Client: A glutamate on a loop of my target, a bacterial ParB/Sulfiredoxin domain-containing protein, accepts hydrogen bonds from my nanobody right beside a hydrophobic patch.

The target is: MKTSTKKNNQTKDSIWMKEPEDHDFPAAQDYLELLFEPDEAKKMVEKLKTAPTITKKSKDILRASKLALLPETNIHVKENLKKVQKNKKLSPILLVRGQHELIIADGYHRLCCSYYLTEDLEVPCRLI

The starting nanobody is: EVQLVESGGGLVQAGGSLRLSCVASGIDVSTNFLAWYRQPPGNERDWVATINPFGTSYADSVKGRFTVSRDNAKNTLYLQMNSLEPEDTATYYCWDILDDIWGQGTLVTVSS

Co-folded model of the target and the binder:
Amino acid sequence: MKTSTKKNNQTKDSIWMKEPEDHDFPAAQDYLELLFEPDEAKKMVEKLKTAPTITKKSKDILRASKLALLPETNIHVKENLKKVQKNKKLSPILLVRGQHELIIADGYHRLCCSYYLTEDLEVPCRLI
Amino acid sequence: EVQLVESGGGLVQAGGSLRLSCVASGIDVSTNFLAWYRQPPGNERDWVATINPFGTSYADSVKGRFTVSRDNAKNTLYLQMNSLEPEDTATYYCWDILDDIWGQGTLVTVSS
Repeated sequence: MKTSTKKNNQTKDSIWMKEPEDHDFPAAQDYLELLFEPDEAKKMVEKLKTAPTITKKSKDILRASKLALLPETNIHVKENLKKVQKNKKLSPILLVRGQHELIIADGYHRLCCSYYLTEDLEVPCRLI
Repeated sequence: EVQLVESGGGLVQAGGSLRLSCVASGIDVSTNFLAWYRQPPGNERDWVATINPFGTSYADSVKGRFTVSRDNAKNTLYLQMNSLEPEDTATYYCWDILDDIWGQGTLVTVSS
């Protein structure tokens, strides 16, 4: 008998997947290759694939990354809001410690979307 | 057809309270993603608050003073505004985010 997925309270009430999706890693690599040489970016992505999923506050991620909260009128933020309205979940944020600031390798628009859904949301992320 | 109609605006003294209403038709306020925005005179529209099935969120400038809520039986969204300040003077709009439908707005003027 296939074990039905038991939603714990956090997963049932959560807008987030517990794990990244497979396509998030190529997306992160494409972005990291703008900042690093390709072989270095590849090594970072391999570390992200095995890192534990932890939680951080969305405001802290934005501040450490020196990025602004995008408005709800932003087309990509809106696309994520539509996804959540259709009961689709958002994948965790992929983060890389940079020399001077935190790098959001994947998930900036998902992070901004989540801010409008609940205040002081702790978001799942992987941090290397 | 989705329609949103704001009401409840008016003149209020600083420190006062006011409740705005947004009556919806063509959608279900219990399940839709709805927001309050405001446009101060001569300025851009600013986000105030968002309500959706997962919770609520507020702009820092209104936290602790404003509360968004809904009455599902009346299909109505509310914005309770307490401890009003002159900088809260604006036209307040209700927005159905995903259908991209705005109401006509209701003017709130906060006097000293």

Consultant: That is target E72. Every structure and binding effect we discuss is predicted, not measured. Numbering runs sequentially along each chain, without an antibody scheme. Mutations are always in the binder, and each variant is built on and compared with the working design, the best so far.

Client: Binder S57 hydrogen-bonds to the target's Y115 backbone and touches Y116, while L98 rests on target L81, K82 and Q85. How does S57N+L98F affect the favourability of binding?

Consultant: It is essentially unaffected in the prediction, so the starting design stays. N57 adds target T118 and E119, and F98 adds K78, but binder F33 loses V84. Gains and losses may cancel.

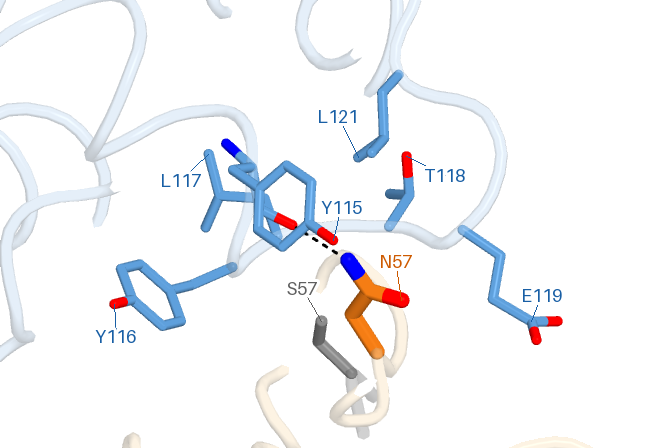
S57N near target Y115, Y116, T118 and E119, with the old side chain gray, the new orange and target residues blue. The close-ups each come from a single predicted structure, whose polar contacts are dashed; some don't hold up in repeat predictions, and the text doesn't count them.

Client: I97, in CDR3, lies against target K78. Tell me plainly whether I97P helps or harms.

Consultant: It harms predicted binding. Proline only grazes K78, and its ring may also constrain the loop unfavourably.

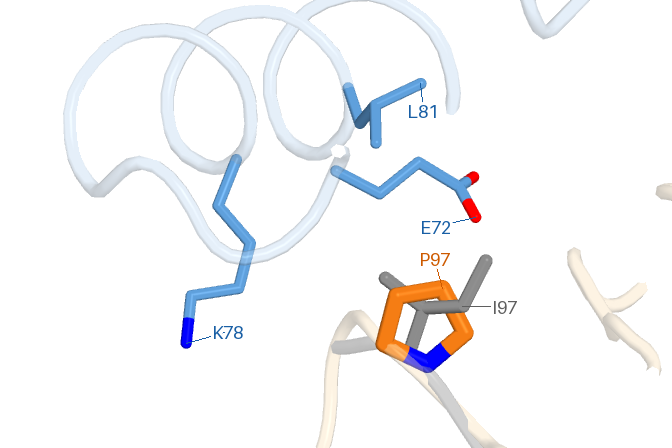
I97P beside target E72, K78 and L81.

Client: N32, in CDR1, brushes target Q85, and S57 bonds to Y115. Does N32S+S57N enhance binding?

Consultant: No, it is expected to reduce binding. S32 has no lasting contact, and N57 keeps the bond but trades target Y116 for T118. That trade may be costly, though neither mutation is isolated.

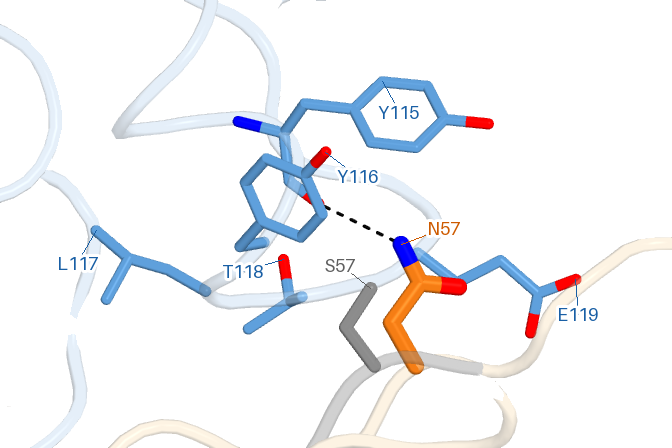
S57N beside target Y115, Y116 and T118.

Client: In CDR2, F54 covers target I15 and V84, and S57 meets Y115 and Y116. Does F54Y+S57G strengthen or weaken the complex?

Consultant: It weakens the modelled complex. Y54 keeps its partners and adds target L117, while glycine loses the Y115 bond and most contact with Y116. The missing serine hydroxyl is a plausible cause, but either mutation could contribute.

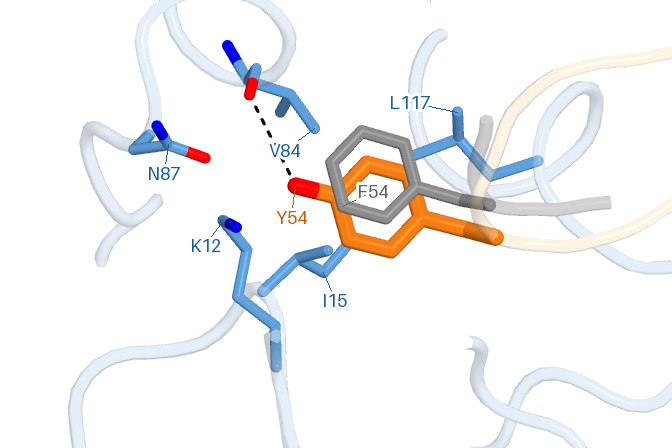
F54Y among target I15, V84 and L117.

Client: N52 leans on target L117, S57 bonds to Y115, and L98 spans L81, K82 and Q85. Does N52L+S57N+L98N bind more tightly than the working design?

Consultant: No, less tightly, by prediction. L52 retains L117 and N98 hydrogen-bonds to Q85, but the Y115 bond goes, N98 leaves L81 and K82, and binder F54 leaves I15 and V84. These scattered losses probably add up.

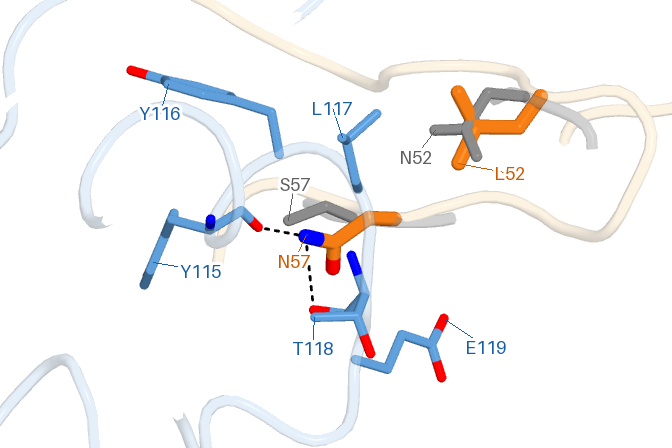
S57N and N52L near target Y115, Y116 and L117.

Client: T50, in CDR2, hydrogen-bonds to target E72. Does T50V raise, lower or preserve binding?

Consultant: It lowers computed binding. Valine scarcely reaches E72 or Y116, and binder F33 loses target V84. Valine resembles threonine in shape but has no hydroxyl, suggesting that the hydrogen bond matters.

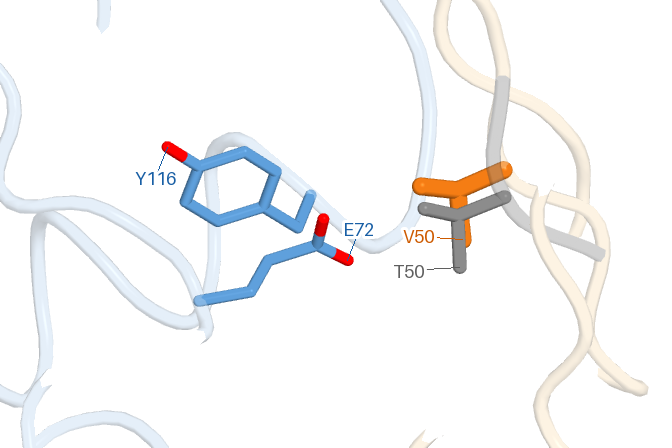
T50V beside target E72 and Y116.

Client: With T50 bonded to target E72 and I97 against K78, how does T50L+I97Y affect the favourability of binding?

Consultant: It is predicted to fall sharply. No reliable binding arrangement emerges, so contacts cannot explain it. Losing the hydroxyl while enlarging both side chains may spoil the fit.

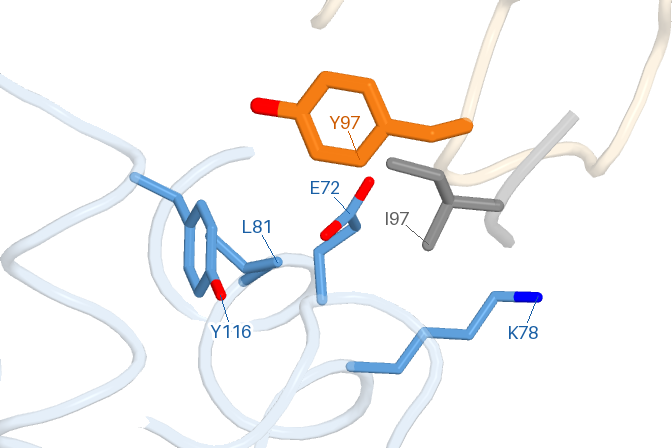
I97Y near target E72, K78 and L81.

Client: S57 sits against target Y115 and Y116. Does S57M help or harm?

Consultant: It harms predicted binding badly, leaving the binder's placement uncertain. Methionine is longer and its side chain cannot donate a hydrogen bond, which probably ill suits a spot facing the target's backbone.

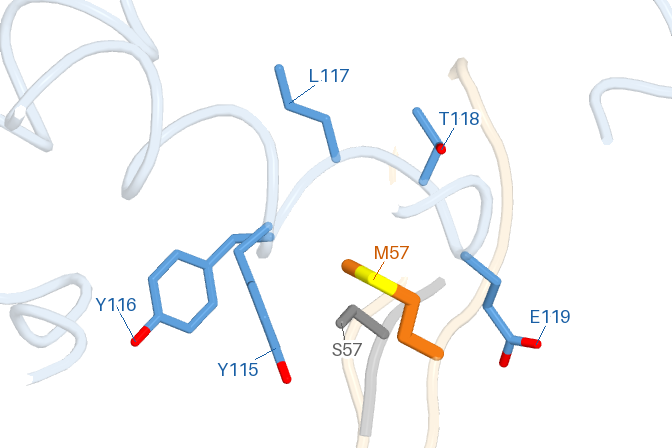
S57M beside target Y115 through E119.

Client: L98, in CDR3, lies along target L81, K82 and Q85. Does L98S enhance binding?

Consultant: No, modelled binding is about unaltered, and leucine stays. Serine gives up the packing but hydrogen-bonds to Q85. Binder I97 picks up target L81, F54 reaches L117, and S57 bonds to the Y116 backbone, which may compensate.

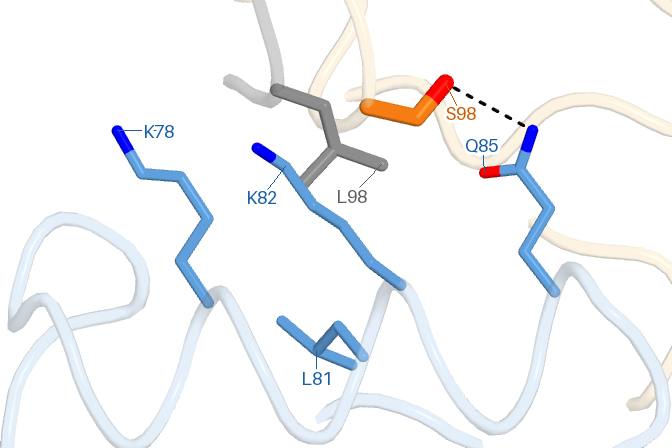
L98S beside target L81, K82 and Q85.

Client: Does S57Y, replacing the serine bonded to the target's Y115 backbone, strengthen or weaken the complex?

Consultant: It weakens it greatly in the prediction, with no trustworthy geometry to inspect. Tyrosine has a hydroxyl too, but its ring probably holds it too far out to stand in for serine's.

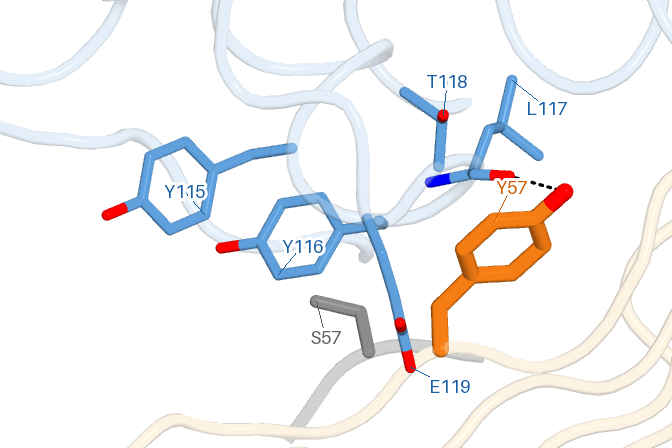
S57Y beside target Y115 through E119.

Client: F54 contacts target I15 and V84, and G55 skims L117 and T118. Does F54W+G55D bind more tightly?

Consultant: No, it is expected to bind far less tightly, and its position is unresolved. The larger ring might crowd the site, or aspartate might distort the turn or repel target E119.

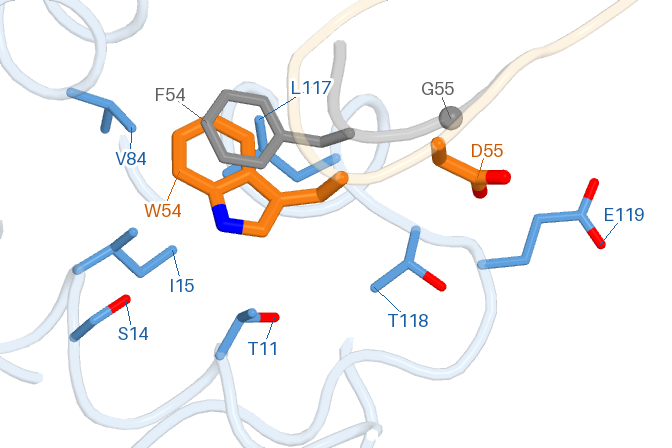
F54W and G55D near target I15, V84, L117 and E119.

Client: F33 nestles among target L81, V84, Q85 and L117. A35 grazes target E72, and T56 grazes L117 through E119. Does F33D+A35V+T56Q raise, lower or preserve binding?

Consultant: It lowers predicted binding severely, and no dependable contacts can be read. A charge in that largely hydrophobic patch is a likely problem, but the mutations cannot be separated.

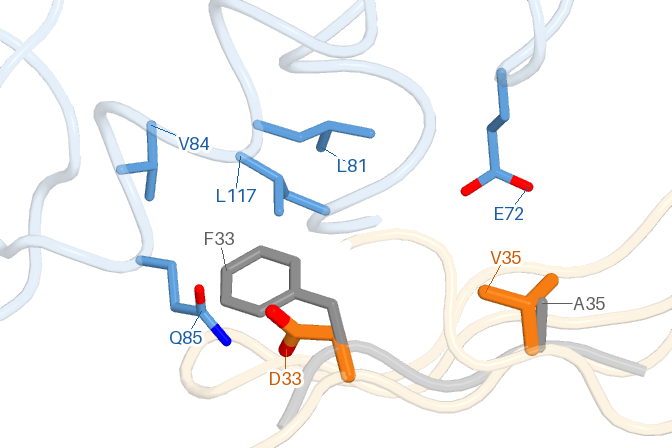
F33D and A35V laid onto the earlier design's pose, near target E72, L81, V84 and L117.

Client: N32 brushes target Q85, and L98 contacts L81, K82 and Q85. How does N32S+L98F affect the favourability of binding?

Consultant: It goes up in the prediction, and this becomes the working design. S32 makes no stable contact, and F98 keeps leucine's partners. Binder I97's backbone gains a hydrogen bond to target K78, while F33 loses L81 and V84. The ring may seat CDR3 better on that helix, though neither mutation earns sole credit.

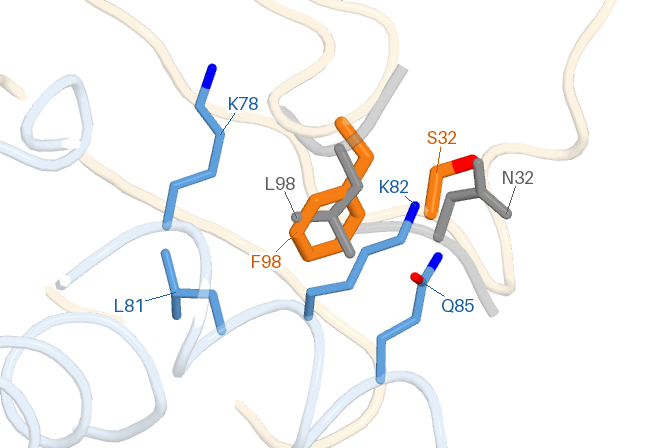
L98F and N32S near target K78, L81, K82 and Q85.

Client: S57 still meets target Y115 and Y116. Does S57N alone help or harm?

Consultant: It harms computed binding. N57 bonds to the backbones of Y115 and T118, but target E119 loses its hydrogen bond to binder Y58's backbone and its salt bridge to binder K63. The local gain seems to cost more nearby.

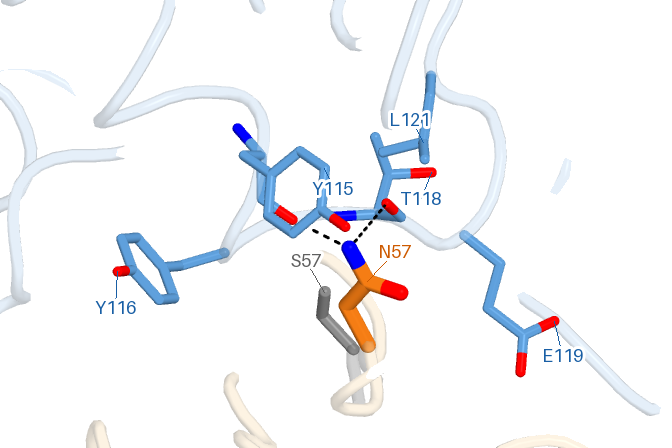
S57N beside target Y115, T118 and E119.

Client: F54 now touches target T11, I15 and V84, S57 meets Y115 and Y116, and F98 covers L81, K82 and Q85. Does F54Y+S57R+F98T enhance binding?

Consultant: No, predicted binding is greatly reduced. Y54 loses T11, T98 bonds to Q85, and R57 keeps the Y115 bond while stretching to L121. Binder T56 and Y58 lose their backbone bonds to target E119. Arginine may lever that strand away, though it is not tested alone.

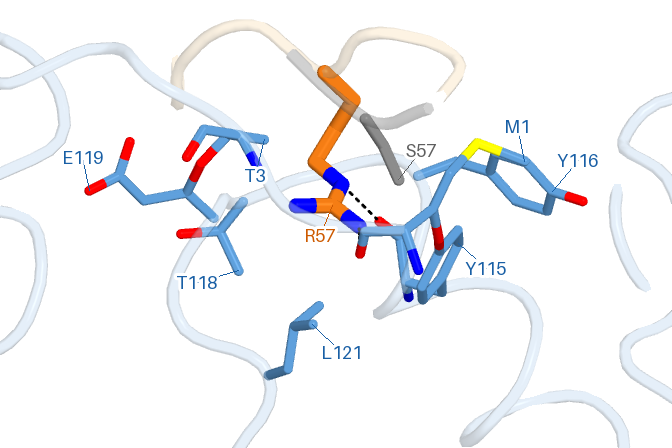
S57R among target Y115, Y116, E119 and L121.

Client: D100, in CDR3, began in a salt bridge with target K78 but now hardly reaches it. Does D100S strengthen or weaken the complex?

Consultant: It strengthens the modelled complex and is carried forward. S100 also just grazes K78. Binder T50 switches its bond from target E72 to the Y116 backbone, Y37 settles against E72, and S57 reaches T118. The effect may be indirect, as local contacts do not explain it.

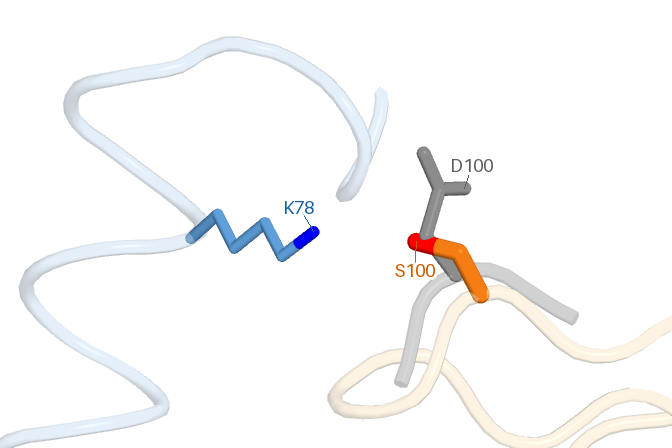
D100S beside target K78.

Client: N52 touches target L117 and bonds to its backbone, while S57 meets Y115, Y116 and T118. Does N52S+S57N bind more tightly?

Consultant: No, about as tightly by prediction, so the working design stands. S52 nearly lets go of L117, but binder T56 bonds to it backbone to backbone. N57 adds a bond to the T118 backbone, and T50 returns to target E72. The exchange looks even.

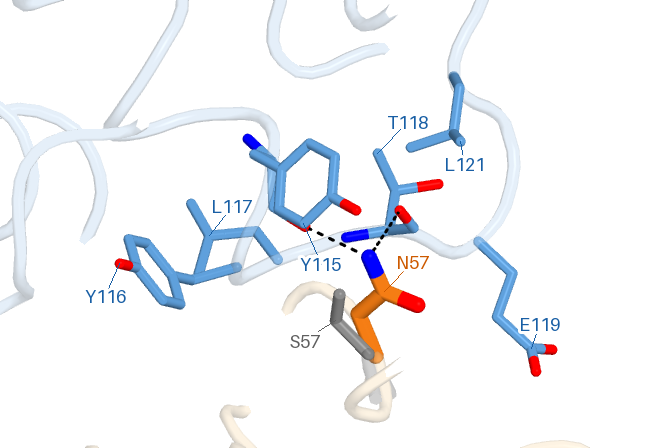
S57N beside target Y115, Y116, T118 and E119.

Client: F33, in CDR1, now touches only target Q85 and L117, with N52 on L117 and S57 on Y115, Y116 and T118. Does F33I+N52S+S57N raise, lower or preserve binding?

Consultant: It raises predicted binding, and all three mutations are kept. I33 regains target L81 and V84, and its backbone bonds to Q85. S52 skims L117, and N57 keeps the Y115 bond. Since N52S+S57N was neutral, F33I makes the difference in this setting, probably because its branched shape fits the patch better.

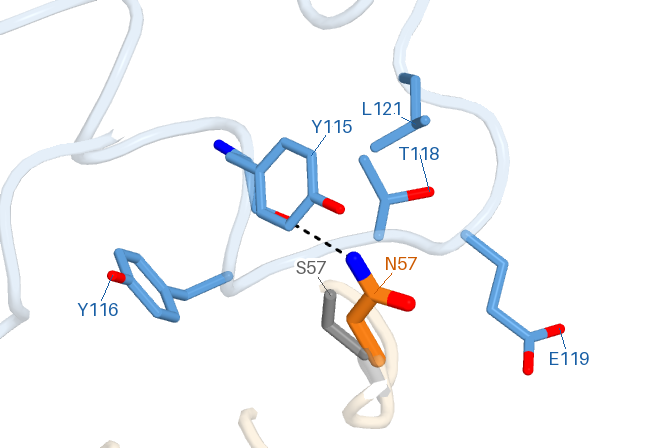
S57N near target Y115, Y116, T118 and E119.

Client: D99, in CDR3, has no persistent target contact. How does D99N affect the favourability of binding?

Consultant: It is about unaffected in the model, so aspartate stays. N99 also stays clear of the target, which probably explains why, and neighbouring CDR3 contacts merely reshuffle.

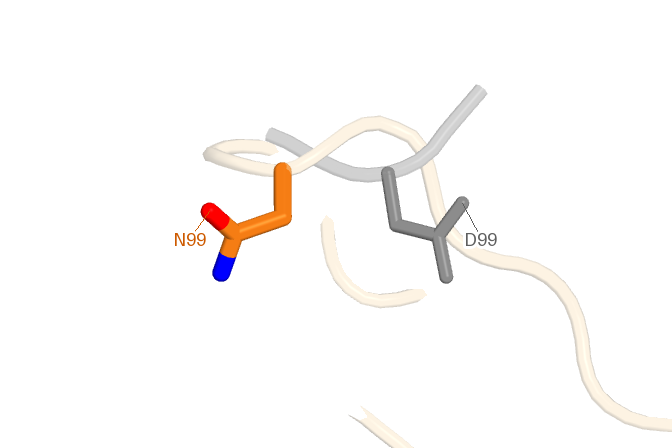
D99N, with no target residue close enough to draw.

Client: Which design comes out best?

Consultant: The one carrying N32S+F33I+N52S+S57N+L98F+D100S, predicted to bind far better than the start, with a confidently modelled interface.

Its sequence is: EVQLVESGGGLVQAGGSLRLSCVASGIDVSTSILAWYRQPPGNERDWVATISPFGTNYADSVKGRFTVSRDNAKNTLYLQMNSLEPEDTATYYCWDIFDSIWGQGTLVTVSS

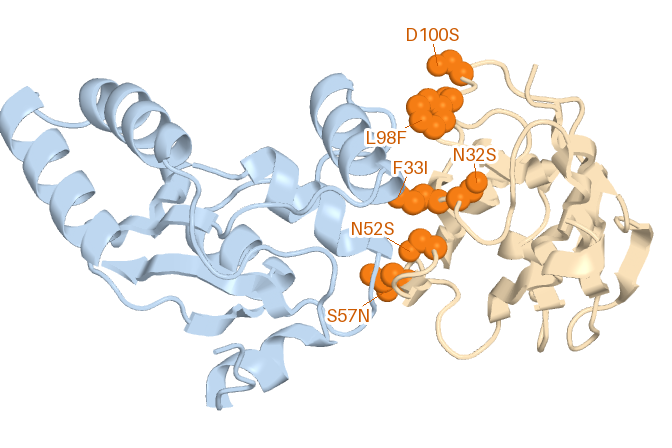
The final complex, with the target pale blue, the binder pale orange and side chains that differ from the start as orange spheres.

Client: What does this target want from a binder?

Consultant: The predictions favour hydrophobic side chains on its nonpolar surface: I33 against target L81, V84 and L117, F54 against I15 and V84, and I97 along the L81 helix. Target E72 suits hydrogen-bond donors, here binder T50, Y37 and W47. Binder W95 also rests on E72 and D60 pairs with target K59, though of these only T50 is varied.

At binder 57 they favour a small polar donor for the Y115 backbone: serine, or asparagine in some settings, with the neighbouring strand still bonded to target E119. Position 98 tolerates either packing or a hydrogen bond to Q85, and 100 does better as serine than aspartate. They disfavour long or bulky residues at 57, losing the hydroxyl at 50, proline at 97 and, less certainly, a charge at 33.